A binder for this site on the bacterial small ribosomal subunit protein uS9 faces a mixed chemical problem. The surface is made of strands and loops in which greasy side chains lie among hydroxyl groups and positively charged lysines and arginines. Covering the greasy parts is generally favorable, but any polar group covered along the way loses its water and needs a new partner.

The target sequence: MSRIYATGKRKTAVAKVWLTKGSGKITVNGMSLDEWLGGHEALKLRVRLPLALTKMSESVDVVATTLGGGYSAQADALKHGISKALCAMDDNLRSVLKPHGLLTRDARVVERKKYGKHKARRSPQFSKR

The starting design, a minibinder of 93 residues: QEYKPITEEQREEEYKGMPELARQALLYFGMVDAYMRDPENFDVDAYLDRISKDPRYYKVLKEVGGESPEDVERLLKEMAIFMNRFKAIMEAQ

Computed backbone of the complex, before any changes:
Amino acid sequence: MSRIYATGKRKTAVAKVWLTKGSGKITVNGMSLDEWLGGHEALKLRVRLPLALTKMSESVDVVATTLGGGYSAQADALKHGISKALCAMDDNLRSVLKPHGLLTRDARVVERKKYGKHKARRSPQFSKR
Amino acid sequence: QEYKPITEEQREEEYKGMPELARQALLYFGMVDAYMRDPENFDVDAYLDRISKDPRYYKVLKEVGGESPEDVERLLKEMAIFMNRFKAIMEAQ
């Protein structure tokens, strides 16, 4: 069975991700998720989040390699890569993943510095209505 | 779906502004790319021996692992462990 490939990024971290049909195994840098992240349960949950939201946790296996940054940035890069791979596998999953910011490298939108902020300034609406 | 490795130029563009990550990606992701091109015939020790003798790669090995020959040898051992684990997982699928 062919593998679905995608990359994910966060700050100074990158993940290469391969998804296949499977039983829910997640392997990173040759280690299970527990071996890779140890007692960092919050980071393990971040990695599992895209699979949980799409209800694919028991349906795919994940093989990944990660580089750069620390474990937190790598976990976020992996989360991003899994989300992109899920969309490549089944584009209908995009509607589940996009609202949670899982398809962007940075869950926070980076504000443009030289062009000011987004259009937060509104016309005054306190006129007597 | 067949894996297609990116070129060095594409890697540099992808990691623009992150030179340490680009160097690590050249070493580790470059090795993964070489494996994925021909998994059945990839020899980790032969690959690592070859890049350790390539002046371009050797410069990067020193930048990532350290200036001494002992530091480079330690890095090469870490890369071998990484790649052997990756191969084992991929072959088990």

Every structure and every effect on binding described here is a computational prediction, not a measurement. Each variant is built on the best design so far, called the parent sequence, and is compared with it. The first parent is the starting design, which the model cannot place on the target with confidence.

The first variant is Q1E/Y3E, in the binder's N-terminal loop, where neither original residue has a contact we can trust. With Q1E/Y3E in place, the binder is predicted to underperform the parent sequence. Extra negative charge might seem to suit a basic target, but the placement remains uncertain, and no contacts are available to explain the loss.

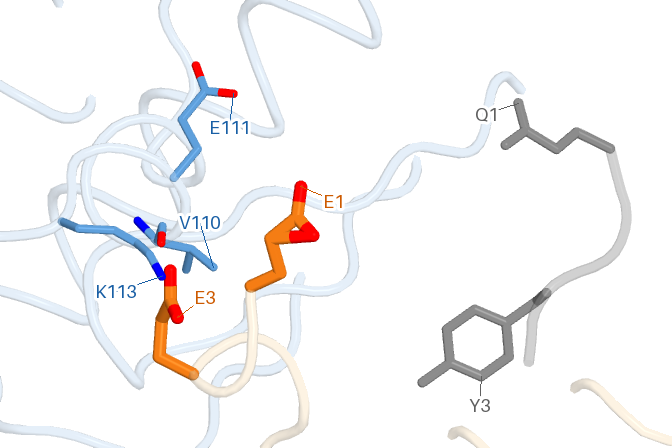
Q1E/Y3E near target V110, E111 and K113, with the old binder laid onto the new pose, old side chains in gray, new ones in orange and target residues in blue. Each close-up shows one of several predicted models, with close polar atoms joined by dashes; only those that persist from model to model count as bonds in the text.

D33E/R85Q lengthens an acid in the binder's helix 2 and removes a positive charge from helix 5, again at positions without known partners. The pair seems to hurt predicted binding. There is still no reliable pose, and we cannot divide the blame between the substitutions.

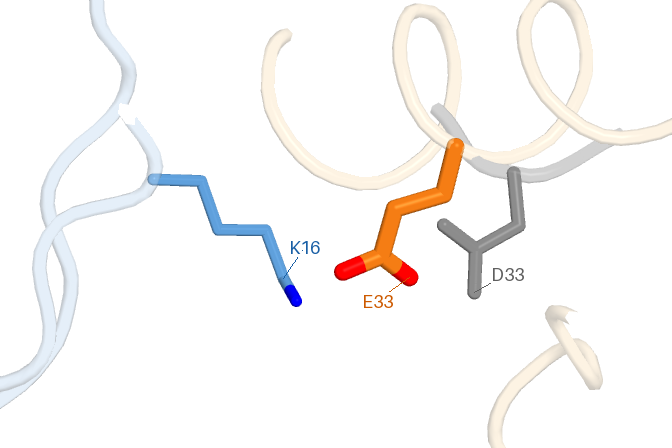
D33E, shown with target K16.

Q1E/F82I combines the N-terminal glutamate with a smaller, branched side chain in helix 5. Neither old residue can be assigned a contact. Here, predicted binding to the target gets worse. The variant also fails to settle on the target, so the cause stays open.

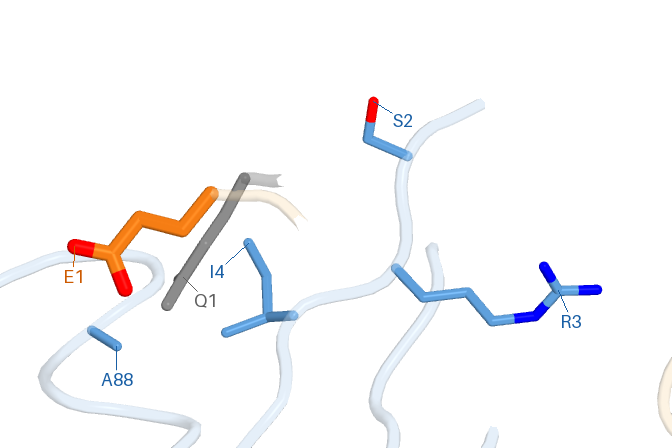
Q1E, shown with target S2, R3, I4 and A88.

Y28L replaces a helix 2 tyrosine, whose partners are likewise unknown, with leucine. Per the model, Y28L probably lowers affinity for the target. Leucine gives up both the ring and the hydroxyl, but without a dependable pose we cannot say which matters. The starting design remains the parent sequence.

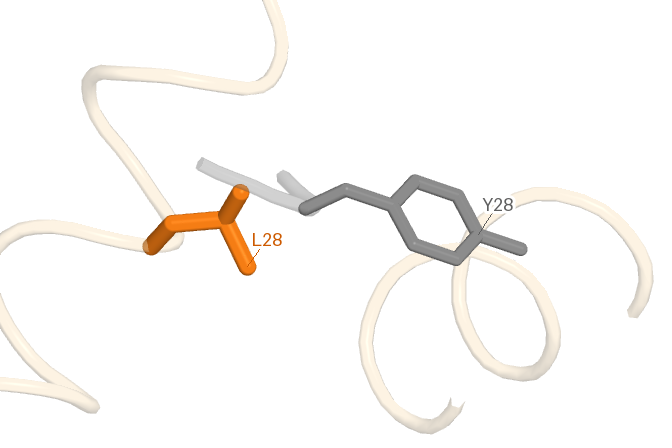
Y28L, with the old binder laid onto the new pose and no target residue close enough to draw.

M18E puts an acid in place of a methionine in the loop between the binder's first two helices, so far without any assigned contact. With M18E in place, the binder is predicted to outbind the parent sequence by a wide margin. It now has a credible pose, with its E18 resting against target T12. That threonine follows target K9, R10 and K11, so a carboxylate may be welcome for electrostatic reasons, although no salt bridge from it is evident. M18E is carried forward.

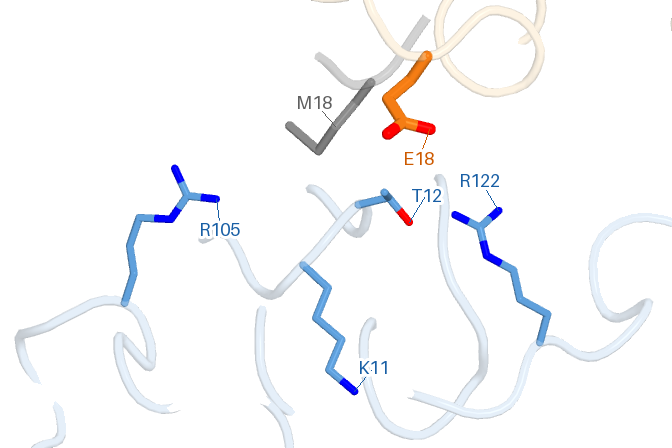
M18E, shown with target K11, T12, R105 and R122.

Q1E now comes on its own. In the new parent sequence, the binder's Q1 only grazes target R3, I4 and Y5. The substitution seems to hurt predicted binding. E1 forms a hydrogen bond with target Y5, but this runs from backbone to backbone and needs no glutamate. The contacts do not account for the decline.

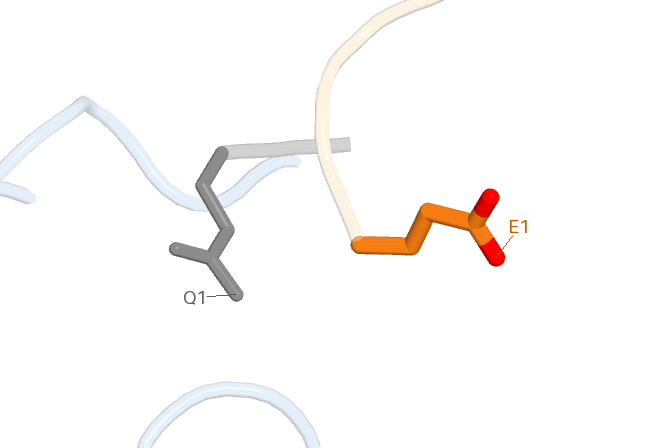
Q1E, with the old binder laid onto the new pose and no target residue near enough to appear.

Q24M/F29Y alters helix 2, where the binder's Q24 leans on target L67 and its F29 lies across target V14, K16 and L67. In this case, predicted binding gets much worse. Both new residues keep those partners, and Y29 adds a hydrogen bond to target T65. Burying a hydroxyl may cost more than that bond repays, or the loss of the glutamine amide may matter. This variant cannot separate the two.

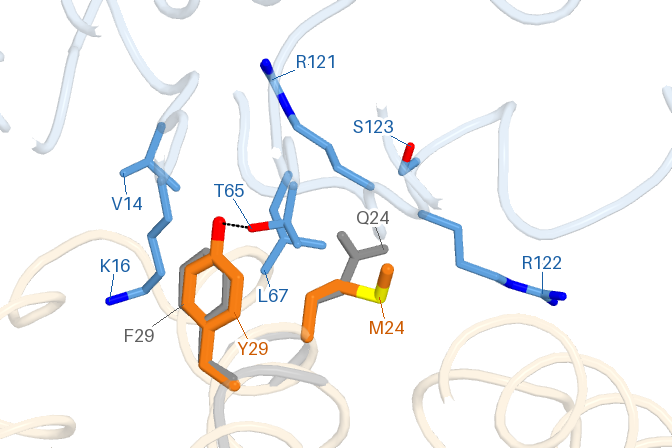
Q24M/F29Y, shown with target residues including V14, K16, T65 and L67.

Y15V shrinks a tyrosine in the binder's helix 1 that just brushes target V14. Per the model, Y15V probably lowers affinity sharply. The binder no longer has a reliable placement, which is more damage than so light a contact explains. Perhaps the ring supports the binder's own fold, and valine, which branches close to the backbone, is also a poor helix former.

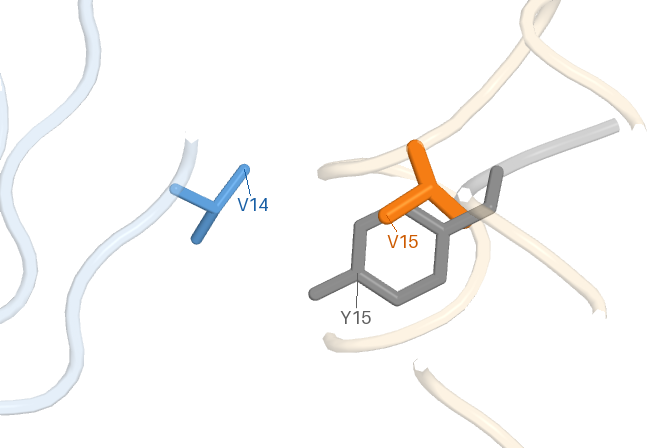
Y15V, shown with target V14.

Y3V changes a binder loop residue that lies against target Y5 and W18 and hydrogen bonds to target K16. With Y3V in place, the binder is predicted to fall far short of the parent sequence. The pose again becomes uncertain. Tyrosine probably suits this spot because it offers a ring to the aromatic neighbors and a polar group to the lysine, and valine offers neither.

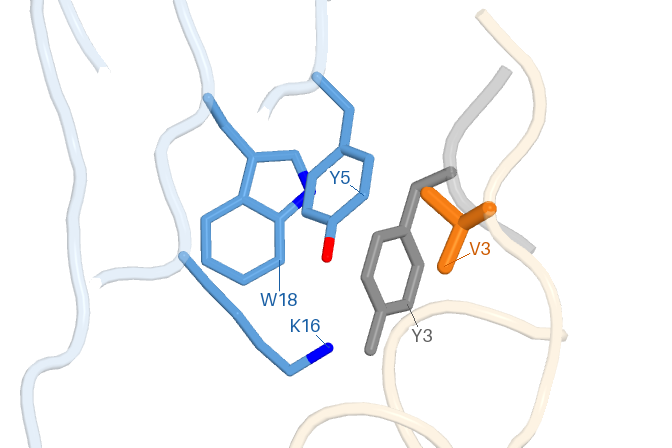
Y3V, shown with target Y5, K16 and W18.

I6Q lies a little further along the same loop, where the isoleucine has no lasting contact with the target. This substitution seems to help predicted binding. The binder's Q6 hydrogen bonds to target K16, and its Y3 now also rests against that lysine. An amide can accept a hydrogen bond from the lysine's charged tip, which isoleucine cannot, and this plausibly explains the gain. I6Q joins M18E in the parent sequence.

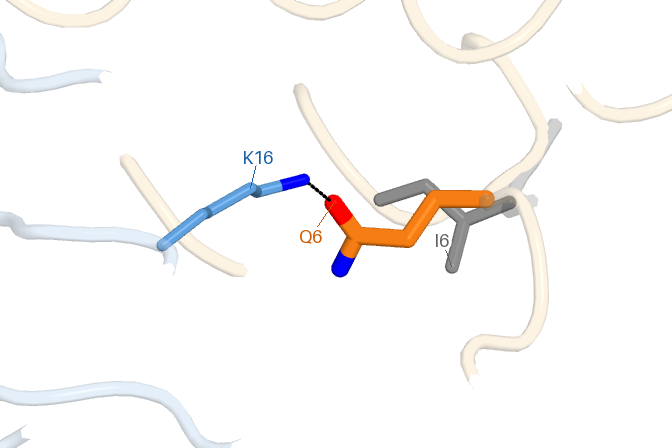
I6Q, shown with target K16.

A25M enlarges a helix 2 alanine that only skims target L67. With this change, predicted binding gets much worse. M25 does press against target L67, and the binder's I89 gains contact with target G30. However, the binder's Y3 stops resting on target K16, and the backbone of I89 loses its hydrogen bond to target R3. Such distant changes suggest that the longer side chain shifts the whole binder.

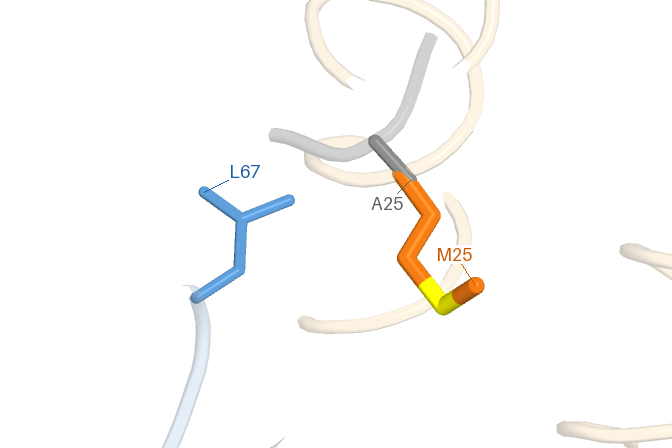
A25M, shown with target L67.

I89T makes a helix 5 position more polar. The binder's isoleucine touches target T27 and V63 and hydrogen bonds through its backbone to target R3. Per the model, I89T probably leaves affinity about unchanged. T89 keeps the contacts with T27 and V63, though the hydrogen bond goes. Threonine is branched like isoleucine, which may be enough on this partly polar patch. The parent sequence keeps I89.

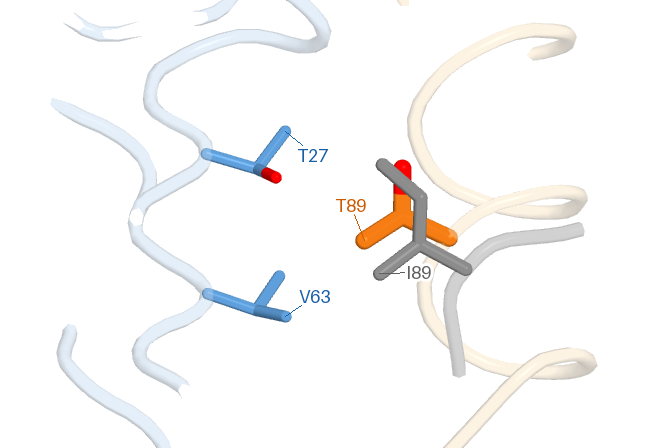
I89T, shown with target T27 and V63.

Y3E/R85K changes two separate parts of the interface. The binder's Y3 contacts target Y5, K16 and W18, with a hydrogen bond to the lysine, while its R85 lies against target G30 and hydrogen bonds to that residue's backbone. With Y3E/R85K in place, the binder is predicted to underperform the parent sequence badly. No trustworthy pose survives. Given Y3V, losing the tyrosine is a plausible cause, even though glutamate could in principle pair with K16. R85K may contribute too, as it is not tested alone.

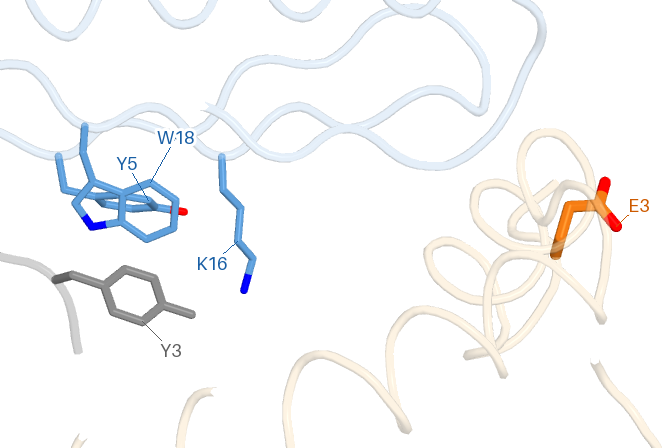
Y3E, shown with target Y5, K16 and W18, with the variant laid onto the earlier design's pose.

Q24F places a ring where the binder's glutamine meets target L67. It seems to hurt predicted binding severely. F24 retains L67 and also reaches F126, near the target's C-terminus, so the contacts alone do not explain the loss. Q24M was also part of a much poorer variant, which hints that this position prefers a polar side chain.

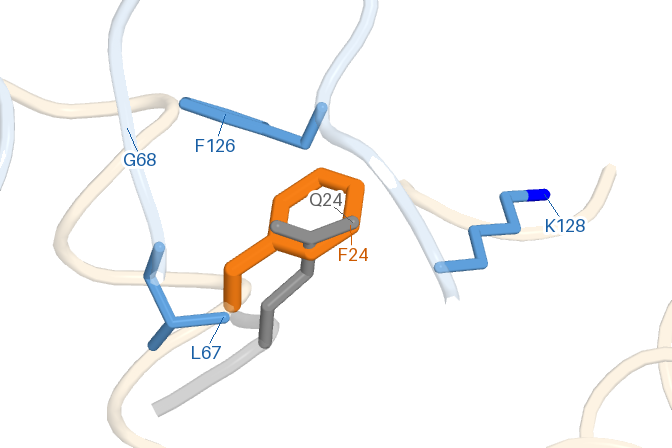
Q24F, shown with target L67, G68, F126 and K128.

F29L keeps a hydrophobic side chain at the helix 2 position that spans target V14, K16 and L67. For this variant, predicted binding gets much worse. L29 still meets K16 and L67 but no longer reaches V14, and a new hydrogen bond from the binder's Q24 to the backbone of target G68 does not make up the difference. Together with the variant containing F29Y, this suggests that the patch favors a broad ring without a hydroxyl.

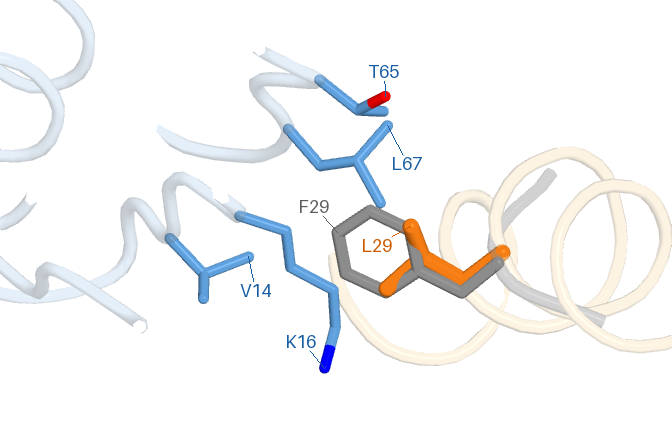
F29L, shown with target V14, K16, T65 and L67.

V32I/V60A adds a methylene to a helix 2 valine that touches target W18 and trims a helix 4 valine that has no consistent target contact. Per the model, V32I/V60A probably boosts affinity. The binder's I32 now rests on target T65, A60 remains out of contact, and Q24 hydrogen bonds to the backbone of target G68. Meanwhile, the binder's F86 leaves target T65, and its M90 loses a backbone hydrogen bond to target R3. Isoleucine may fill the space over T65 better, but alanine could equally help by favoring the helix, so the credit belongs to the pair. Both are carried forward.

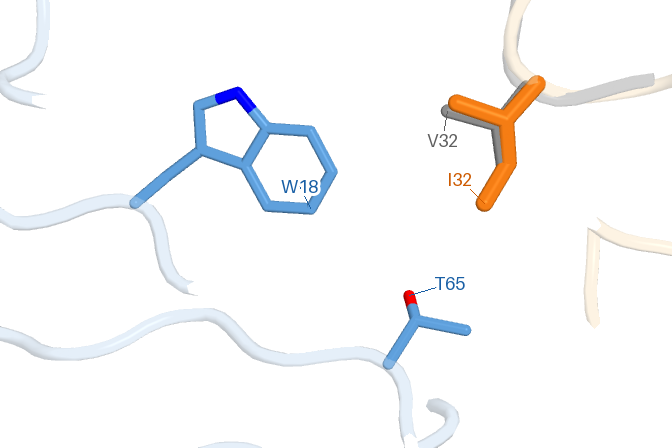
V32I, shown with target W18 and T65.

The best design overall is therefore I6Q/M18E/V32I/V60A. It has a confidently modelled interface and is predicted to bind far better than the starting design.

Its sequence: QEYKPQTEEQREEEYKGEPELARQALLYFGMIDAYMRDPENFDVDAYLDRISKDPRYYKALKEVGGESPEDVERLLKEMAIFMNRFKAIMEAQ

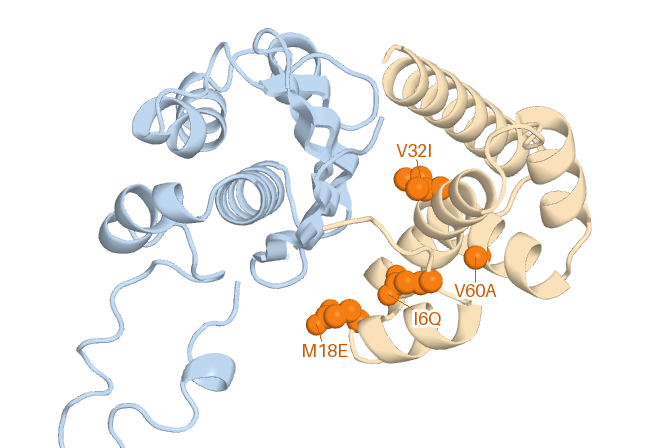
The final complex, with the target in pale blue, the binder in pale orange and the side chains that differ from the start as orange spheres.

The predictions favor a binder that covers the target's strands with well-fitted hydrophobic side chains. The best-supported choices on the binder are tyrosine at position 3, against target Y5, K16 and W18, and phenylalanine at position 29, over target V14, K16, T65 and L67. Around them, the binder's L21 and Y28 cover target L67, I32 and F82 cover T65, and M36, F86 and M90 cover W18. Binder position 89, beside target T27 and V63, accepts isoleucine or threonine.

At the margins, the predictions favor polar residues. The binder's E18 sits by target T12, its E14 forms a salt bridge with target K9, and its Q24 bonds to the backbone of target G68. Glutamine is also preferred to isoleucine at binder position 6, although its bond to target K16 is not evident in the final model.

The predictions argue against removing the binder's rings at positions 3, 15 and 29, enlarging A25, making position 24 hydrophobic, and adding acid at the N-terminus simply because the target is basic. A new contact is not enough by itself, since several variants gain one and are still predicted to bind much more weakly.